Reading a helical minibinder's interface on the DUF3828 protein of Imperialibacter, change by change

The target is a DUF3828 domain-containing protein from Imperialibacter. The site used here sets a mixed chemical problem. Its middle is greasy and aromatic, with L56, L59, L62, M63, Y70, F73, F81 and Y85. Beside this lies a charged helical stretch with D80, K83, K87, R88 and E92. A loop, A127 to T130, and a strand around M152 close off another side. A binder must therefore bury hydrophobic side chains, pair charges and fit close to a backbone, all at once.

Target sequence: MKALAIFSTLLLGIHFATAHSPEEEKGTAAENLGRQILSSFQNKSIKEYYHLFPSLEELHGLMMANSEAYSVFLDVAKKDFAKVYQKRIKPEIESAYLRTFYAGCELGIEWSEVLFVGAYETEAPRADGTNSLVIEFLSGQKNYKLLVEKVMILSGEWKTTQYINLI

The starting binder is an 88-residue minibinder of three helices. Its middle helix supplies most of the contacts: F43, P46, L47 and F50 face the greasy centre, while D33, D36, D37 and E40 face the target's basic residues.

Starting binder: MDKKLIKDLKKKVKKMLKYREKFEKSGNEKMLDEIDDIIEIMFEAPLTLFALEGAGIATDEAIYKVLKEVRKELNKVLKKLKKGAKEE

Co-folded model of the target and the binder:
């Protein structure tokens, strides 16, 4: 919660360049993640949802392999990130999933019977410069949307975040 | 990339970790919660950077701004930790 607020406005005024975007690759990757996310709601499985979040080993490996900027976090990454993940981040993921699930129930969505329609990233970046994933699905004859903010791409795979809402 | 900012951040992270060791020994849960708060911010920082990289906009300016915000929050917590250590 606090970390989201701190970073949400940091990138206002940074010029965004979208010089290269193979839309077919992005469309396929977006559909793959969107199907997996919707499946987690169809199966009523929060475990399926947070398995789409980056693993701590994955994050640590990427920080080791990348720029000196990430080295700032290495002293805390293995031990302290695991503690904070269990104490703070995992509960945020669970809360966001459950809030979204029950919001759908309040709208009359039967999650076990929803049908995937499509998934796409928004063309306009967020105020923080990151991309969002929209997931369209049907419940009965009604169309609904999930929004996932701050979508990450790690080693060619799209990863979910704790920033999911029914819209 | 501003190596001075990175070096400063690394120094401050080490300082925070020394305070954590102190407060773990004394059982000071209030100060340990403050440390957990900043560690959560430091967890979110690389996630933000990876999201920017995935969007193709992880410029040096963007990375710098993320690191500066981490430093700002880390400075706030270090002041609290210093005060908390004196009160023990």
């Amino acid at each position: 919660m606090k970390a989201l607020a701190i970073f949400s406005t940091l990138l206002l005024g940074i010029h965004f360049a979208t010089a290269h975007s193979p839309e077919e690759e992005k469309g396929t990757a977006a559909e793959n993640l969107g199907r997996q996310i919707l499946s987690s709601f169809q199966n009523k499985s929060i475990k399926e949802y947070y398995h789409l979040f980056p693993s701590l080993e994955e994050l640590h490996g990427l920080m080791m392999a990348n720029s000196e900027a990430y080295s700032v976090f290495l002293d805390v990454a293995k031990k302290d990130f695991a503690k904070v993940y269990q104490k703070r981040i995992k509960p945020e993921i669970e809360s966001a999933y459950l809030r979204t699930f029950y919001a759908g129930c309040e709208l009359g969505i039967e999650w076990s019977e929803v049908l995937f329609v499509g998934a796409y990233e928004t063309e306009a970046p967020r105020a923080d410069g990151t991309n969002s994933l929209v997931i369209e699905f049907l419940s009965g004859q009604k169309n609904y949307k999930l929004l996932v903010e701050k979508v990450m791409i790690l080693s060619g795979e799209w990863k979910t975040t704790q920033y999911i809402n029914l819209i | 990339m501003d190596k001075k900012l990175i070096k400063d951040l690394k120094k401050k992270v080490k300082k925070m970790l020394k305070y954590r060791e102190k407060f773990e020994k004394s059982g000071n849960e209030k100060m340990l919660d403050e440390i957990d708060d900043i560690i959560e911010i430091m967890f979110e920082a690389p996630l933000t950077l990876f999201a920017l990289e995935g969007a193709g906009i992880a410029t040096d300016e963007a990375i710098y701004k993320v690191l500066k915000e981490v430093r700002k929050e880390l400075n706030k917590v270090l002041k609290k930790l210093k005060k908390g250590a004196k009160e023990e």

The structures are models, and every verdict on binding is likewise computed from a predicted interface, not measured. Each mutant below is compared with the template, the best design up to that point.

1. The first mutant is P46L+L52M, both on the middle helix. The modelled interaction gets stronger, and the mutant becomes the template. L46 still packs against the target's M63, Y70 and F73 but gives up F81, while M52 loses L11 and only comes near D128 and T130. Nearby, F43 gains L59 and L47 gains F53. Better packing by these neighbours may be the reason, though the two changes cannot be separated.

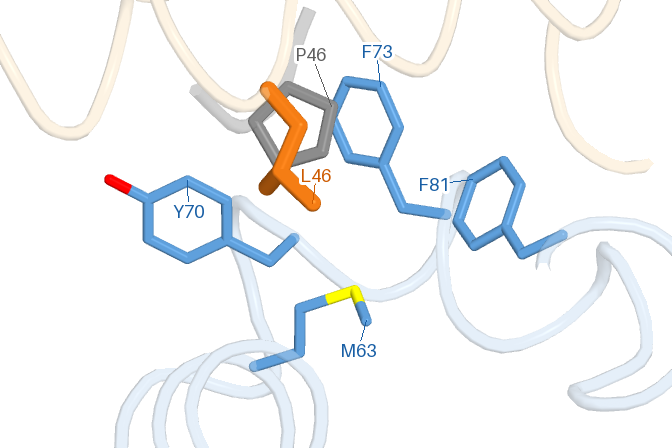
P46L, with the old side chain in gray, the new one in orange and target residues M63, Y70, F73 and F81 in blue. The close-ups each come from a single predicted structure, whose polar contacts are dashed; the text follows the consensus of the predictions, so the two can differ.

2. Next comes K3N+F43T, one change on the first helix and one on the middle helix. The modelled interaction gets much weaker, so the template stays. F43 packs against F53, L56, L59, F81, Y85 and I89 of the target; T43 keeps only F81 and I89. Residue 3 sits near E68 either way. Threonine is probably too small and too polar to fill a pocket lined by so many hydrophobic residues. The salt bridge from the binder's D33 to K87 also disappears.

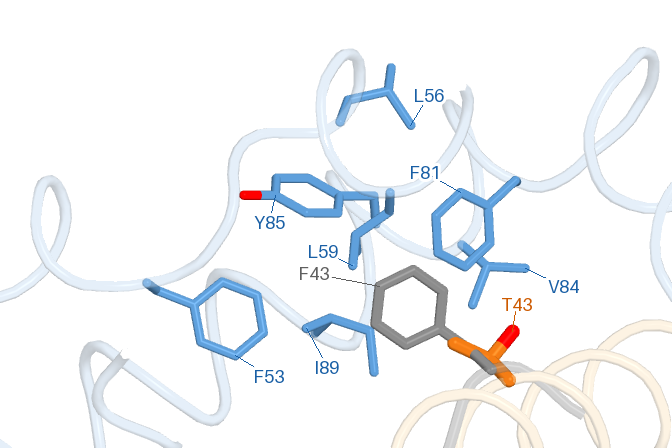
F43T beside target residues F53, L56, L59, F81, V84, Y85 and I89.

3. M1R+E40Y+F43V makes the modelled interaction weaker, and the template is kept. V43 retains F81 and I89 but loses F53, L56, L59 and Y85. Y40 exchanges the salt bridge with the target's R88 for a hydrogen bond to E92, and R1 finds no steady partner. The smaller side chain at 43 likely leaves part of the pocket empty, but three changes arrive together and the blame cannot be divided.

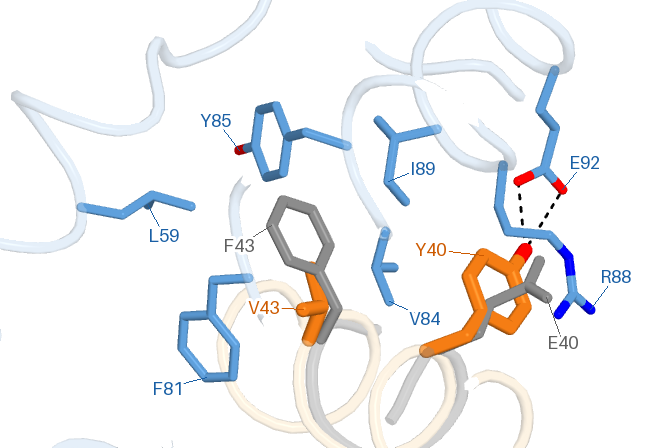
E40Y and F43V beside target residues L59, F81, V84, Y85, R88, I89 and E92.

4. A51S is a single change where the middle helix runs close to the target's loop and strand. It leaves the modelled interaction about the same, and the template does not move. A51 packs on T130 and K150; S51 only lies near that surface, and T48 drops its hydrogen bond to K150. In return, L46 reaches F81 and F50 reaches M63. These small losses and gains may simply offset each other.

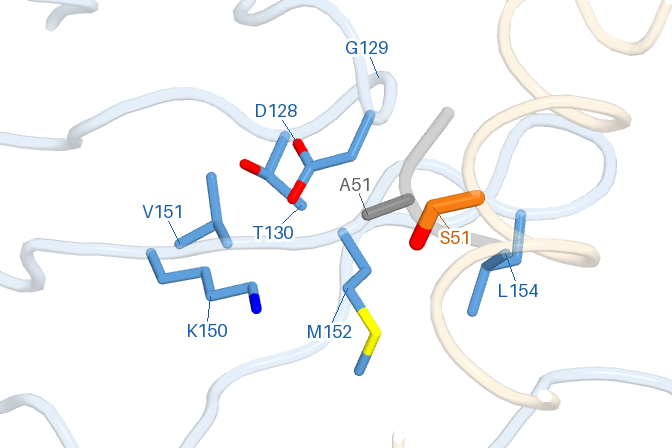
A51S beside target residues D128, G129, T130, K150, V151, M152 and L154.

5. E24R+E40K reverses two charges at the basic edge of the site. The modelled interaction hardly shifts, and the template stays. E24 has a salt bridge with the target's K83, which R24 cannot replace. K40 gives up the salt bridge with R88 but makes one with E92, and still packs on V84, R88 and I89. With acidic and basic residues side by side on the target, either charge at 40 can probably find a partner.

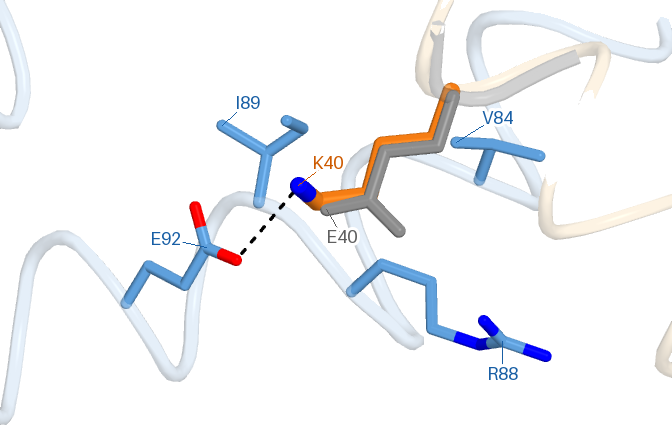
E40K beside target residues V84, R88, I89 and E92.

6. A51L puts a larger hydrophobic side chain at the position just tried with serine. This time the modelled interaction weakens, and the template remains. L51 packs on K150 and M152 but loses T130. Elsewhere, the D33 salt bridge to K87 goes, while D36 picks up one with K83. Leucine is probably too bulky for the narrow space here, so that its extra greasy surface does not pay.

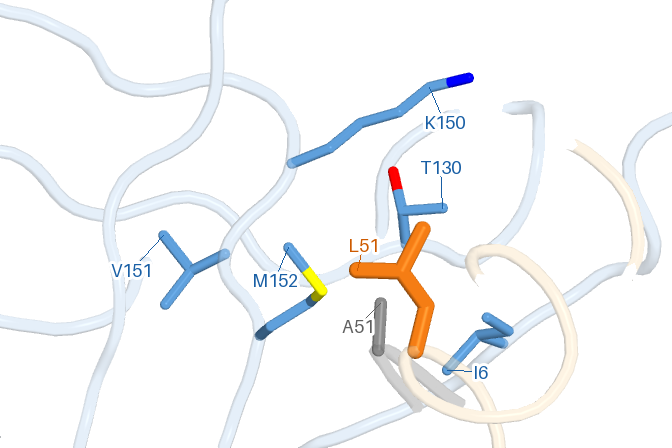
A51L beside target residues I6, T130, K150, V151 and M152.

7. E40A+E53W+L67I touches both the middle and the last helix. It gives a weaker modelled interaction, and the template is unchanged. A40 loses the salt bridge with R88 and nearly all its packing. W53 loses the hydrogen bond to the target's Y70, and I67 no longer packs on F73. Each change costs contacts, so the drop is unsurprising, but nothing shows which matters most.

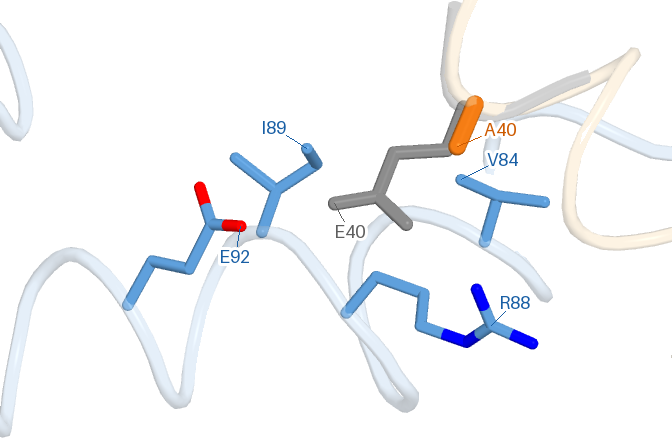
E40A beside target residues V84, R88, I89 and E92.

8. F43H+L49F+A51S combines three changes on the middle helix. The modelled interaction becomes weaker, and the template stands. H43 keeps F53, F81 and I89 but loses L56, L59 and Y85. F49 packs on Y70 and F73 just as L49 does. S51 made little difference alone, so the loss more likely comes from the other two changes; histidine, aromatic but more polar than phenylalanine, is a plausible cause.

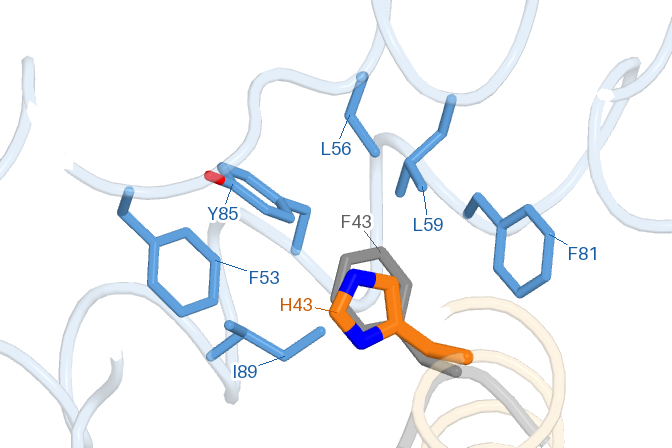
F43H beside target residues F53, L56, L59, F81, Y85 and I89.

9. I6W+G54V enlarges one side chain on the first helix and one at the end of the middle helix. The modelled interaction gets weaker, and the template holds. Both new residues gain local packing, W6 on the target's A69 and V54 on I153. Yet L47 loses F53, and T48 loses its hydrogen bond to K150. The added bulk may disturb contacts elsewhere, though the model does not say which change does so.

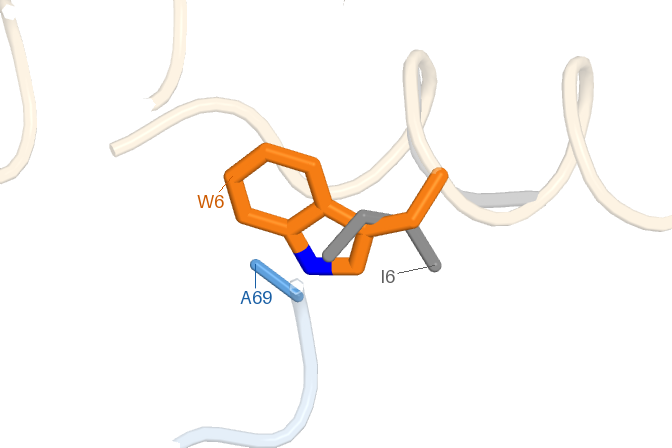
I6W beside target residue A69, with the old binder laid onto the new pose.

10. F50L trims an aromatic ring at the greasy centre. The modelled interaction gets stronger, and this mutant is the new template. L50 keeps L62 and Y70 of the target but gives up L59 and M152. Around it, M42 gains F81, L17 gains V76, and the backbone of L49 forms a hydrogen bond to Y70. A smaller side chain may let the neighbours settle more closely.

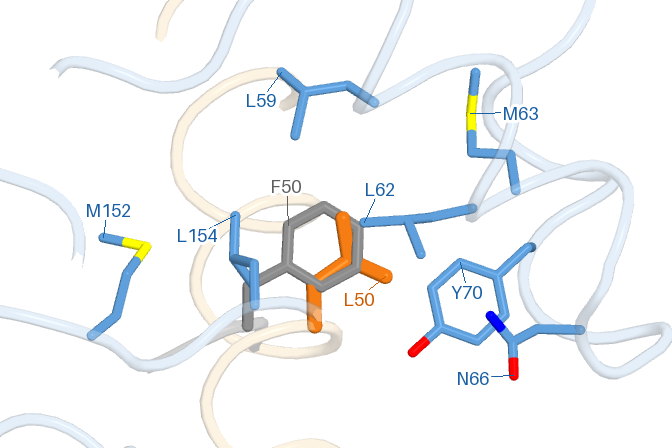
F50L beside target residues L59, L62, M63, N66, Y70, M152 and L154.

11. E53D shortens an acidic side chain without altering its charge. The modelled interaction is weaker for it, and the template stays. E53 has a hydrogen bond to the target's Y70; D53 comes near Y70 but does not make it. Aspartate is one carbon shorter, which is probably enough to miss the partner. A new hydrogen bond from K10 to S71 does not make up for this.

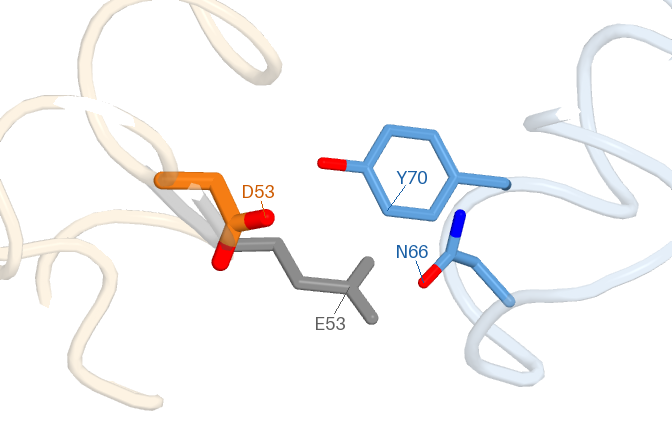
E53D beside target residues N66 and Y70.

12. A45V adds a little bulk on the middle helix. The modelled interaction comes out about the same, so the template is not replaced. Alanine and valine both pack on the target's F73. E44 gains a hydrogen bond to Q162 and D36 packs on V84, while A55 loses G129. The key contact is the same in both versions, which fits the flat result.

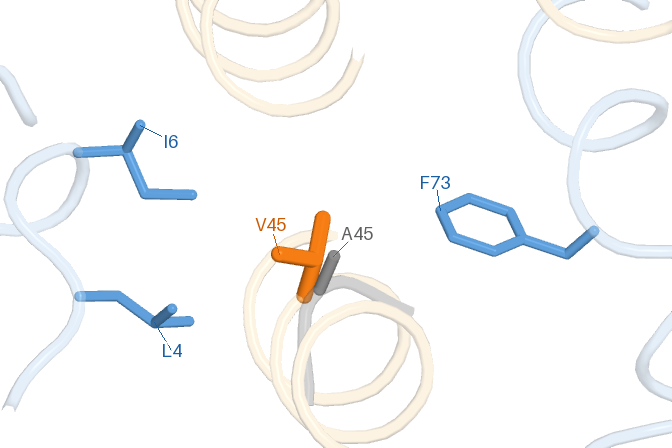
A45V beside target residues L4, I6 and F73.

13. A51E places a long, charged side chain beside the loop and strand. The modelled interaction weakens, and the template is retained. A51 packs on G129 and M152; E51 settles into no firm contact, and M52 and A55 lose D128 and G129. Glutamate is both larger than alanine and charged, and it finds no partner here to repay either cost.

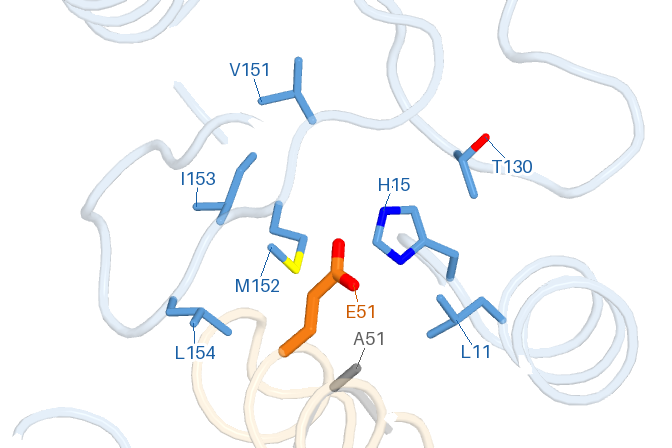
A51E beside target residues L11, H15, T130, V151, M152, I153 and L154.

14. E53K reverses the charge at position 53. The modelled interaction gets weaker again, and the template remains. K53 does find a partner, packing on the target's N66 and hydrogen bonding to it, but the hydrogen bond to Y70 is gone. The bond to Y70 seems to be worth more than its substitute.

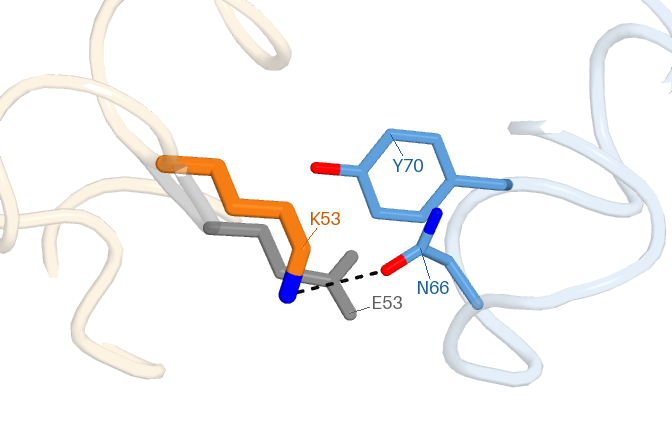
E53K beside target residues N66 and Y70.

15. L46Q+T48A+L49V changes three nearby positions on the middle helix. It yields a weaker modelled interaction, and the template is kept. Q46 holds M63 and F73 but loses Y70 and F81. A48 no longer packs on D128, and at 49 the backbone hydrogen bond to Y70 is lost. A polar side chain at 46 suits this greasy surface poorly, though the other two changes may share the blame.

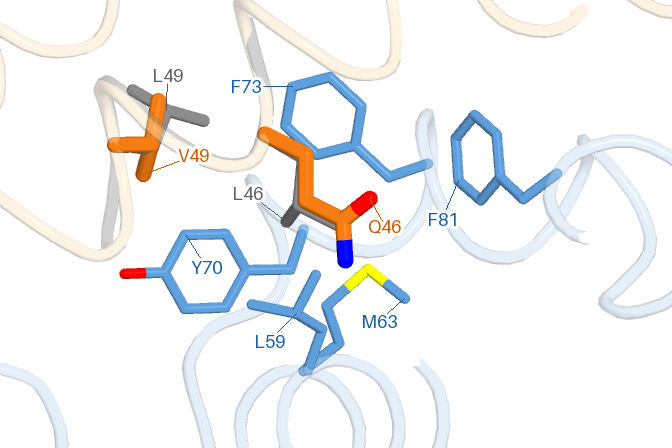
L46Q and L49V beside target residues L59, M63, Y70, F73 and F81.

16. K10E+E44N+A62K puts one polar or charged change on each helix. The modelled interaction gets stronger, and the mutant becomes the template. E10 gains a hydrogen bond to the target's S71 and loses V72. N44, like E44 before it, has no steady contact, and K62 only comes near A127. The new hydrogen bond is the clearest local gain, but the credit cannot be assigned to one change.

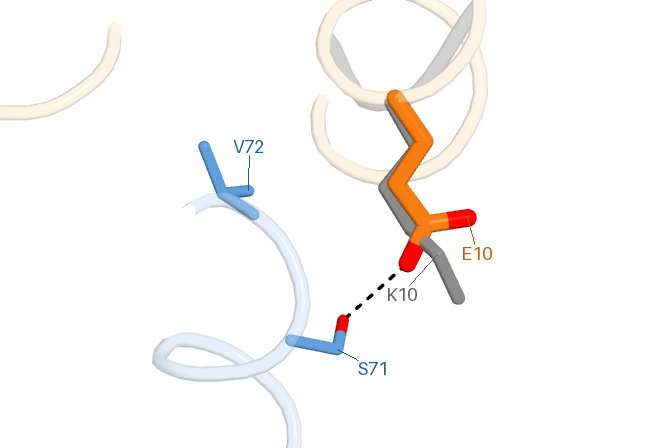
K10E beside target residues S71 and V72.

17. K3D+I63V pairs a charge reversal on the first helix with a small trim on the last. The modelled interaction stays about the same, and the template with it. D3 now faces the target's E68, a like charge, and M1 loses A69. V63 sits near A69 just as I63 does. Both positions lie at the margin of the contact, which may be why so little changes.

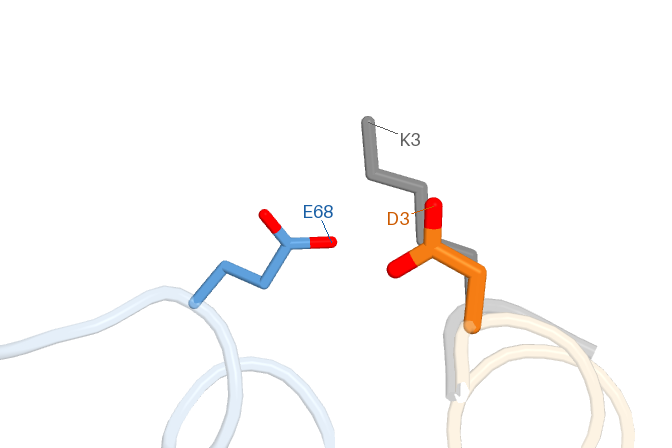
K3D beside target residue E68.

The best design is therefore the mutant from paragraph 16, which carries P46L, L52M, F50L, K10E, E44N and A62K. Its modelled interaction is much stronger than the starting binder's.

Final binder: MDKKLIKDLEKKVKKMLKYREKFEKSGNEKMLDEIDDIIEIMFNALLTLLAMEGAGIATDEKIYKVLKEVRKELNKVLKKLKKGAKEE

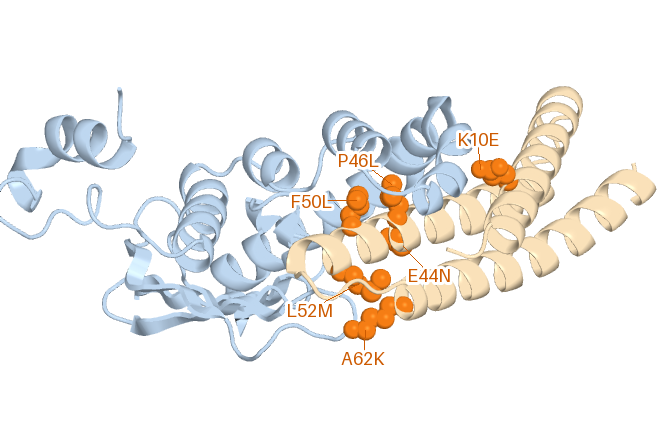
The whole final complex, with the target in pale blue, the binder in pale orange and the side chains that differ from the start as orange spheres.

What this target wants from a binder, as far as the predictions go, is a middle helix with a greasy face and an acidic edge. Position 43 favors phenylalanine, which fills the pocket between F53, L56, L59, F81 and I89. Threonine, valine and histidine all keep less of it and all sit in weaker mutants, though never as the only change. Position 50 favors leucine over phenylalanine, a result that stands on a single change. Leucine also looks suitable at 46, with less certainty because its changes came in company.

Position 51 needs something small: alanine and serine do equally well, while leucine and glutamate each weaken the prediction alone. Position 53 needs glutamate for Y70, since neither aspartate nor lysine replaces it. Position 45 accepts alanine or valine.

At the charged edge, D33, D36 and D37 pair with K87 and R88, and R20 pairs with D80; these are sensible to keep, but were not themselves varied. Position 40 is less settled: glutamate and lysine both find partners, while tyrosine and alanine appear only in weaker combinations. Glutamate at 10 is promising but not proven on its own.

The predictions advise against shrinking or polarizing residue 43, crowding residue 51, and giving up the bond to Y70 for a contact elsewhere.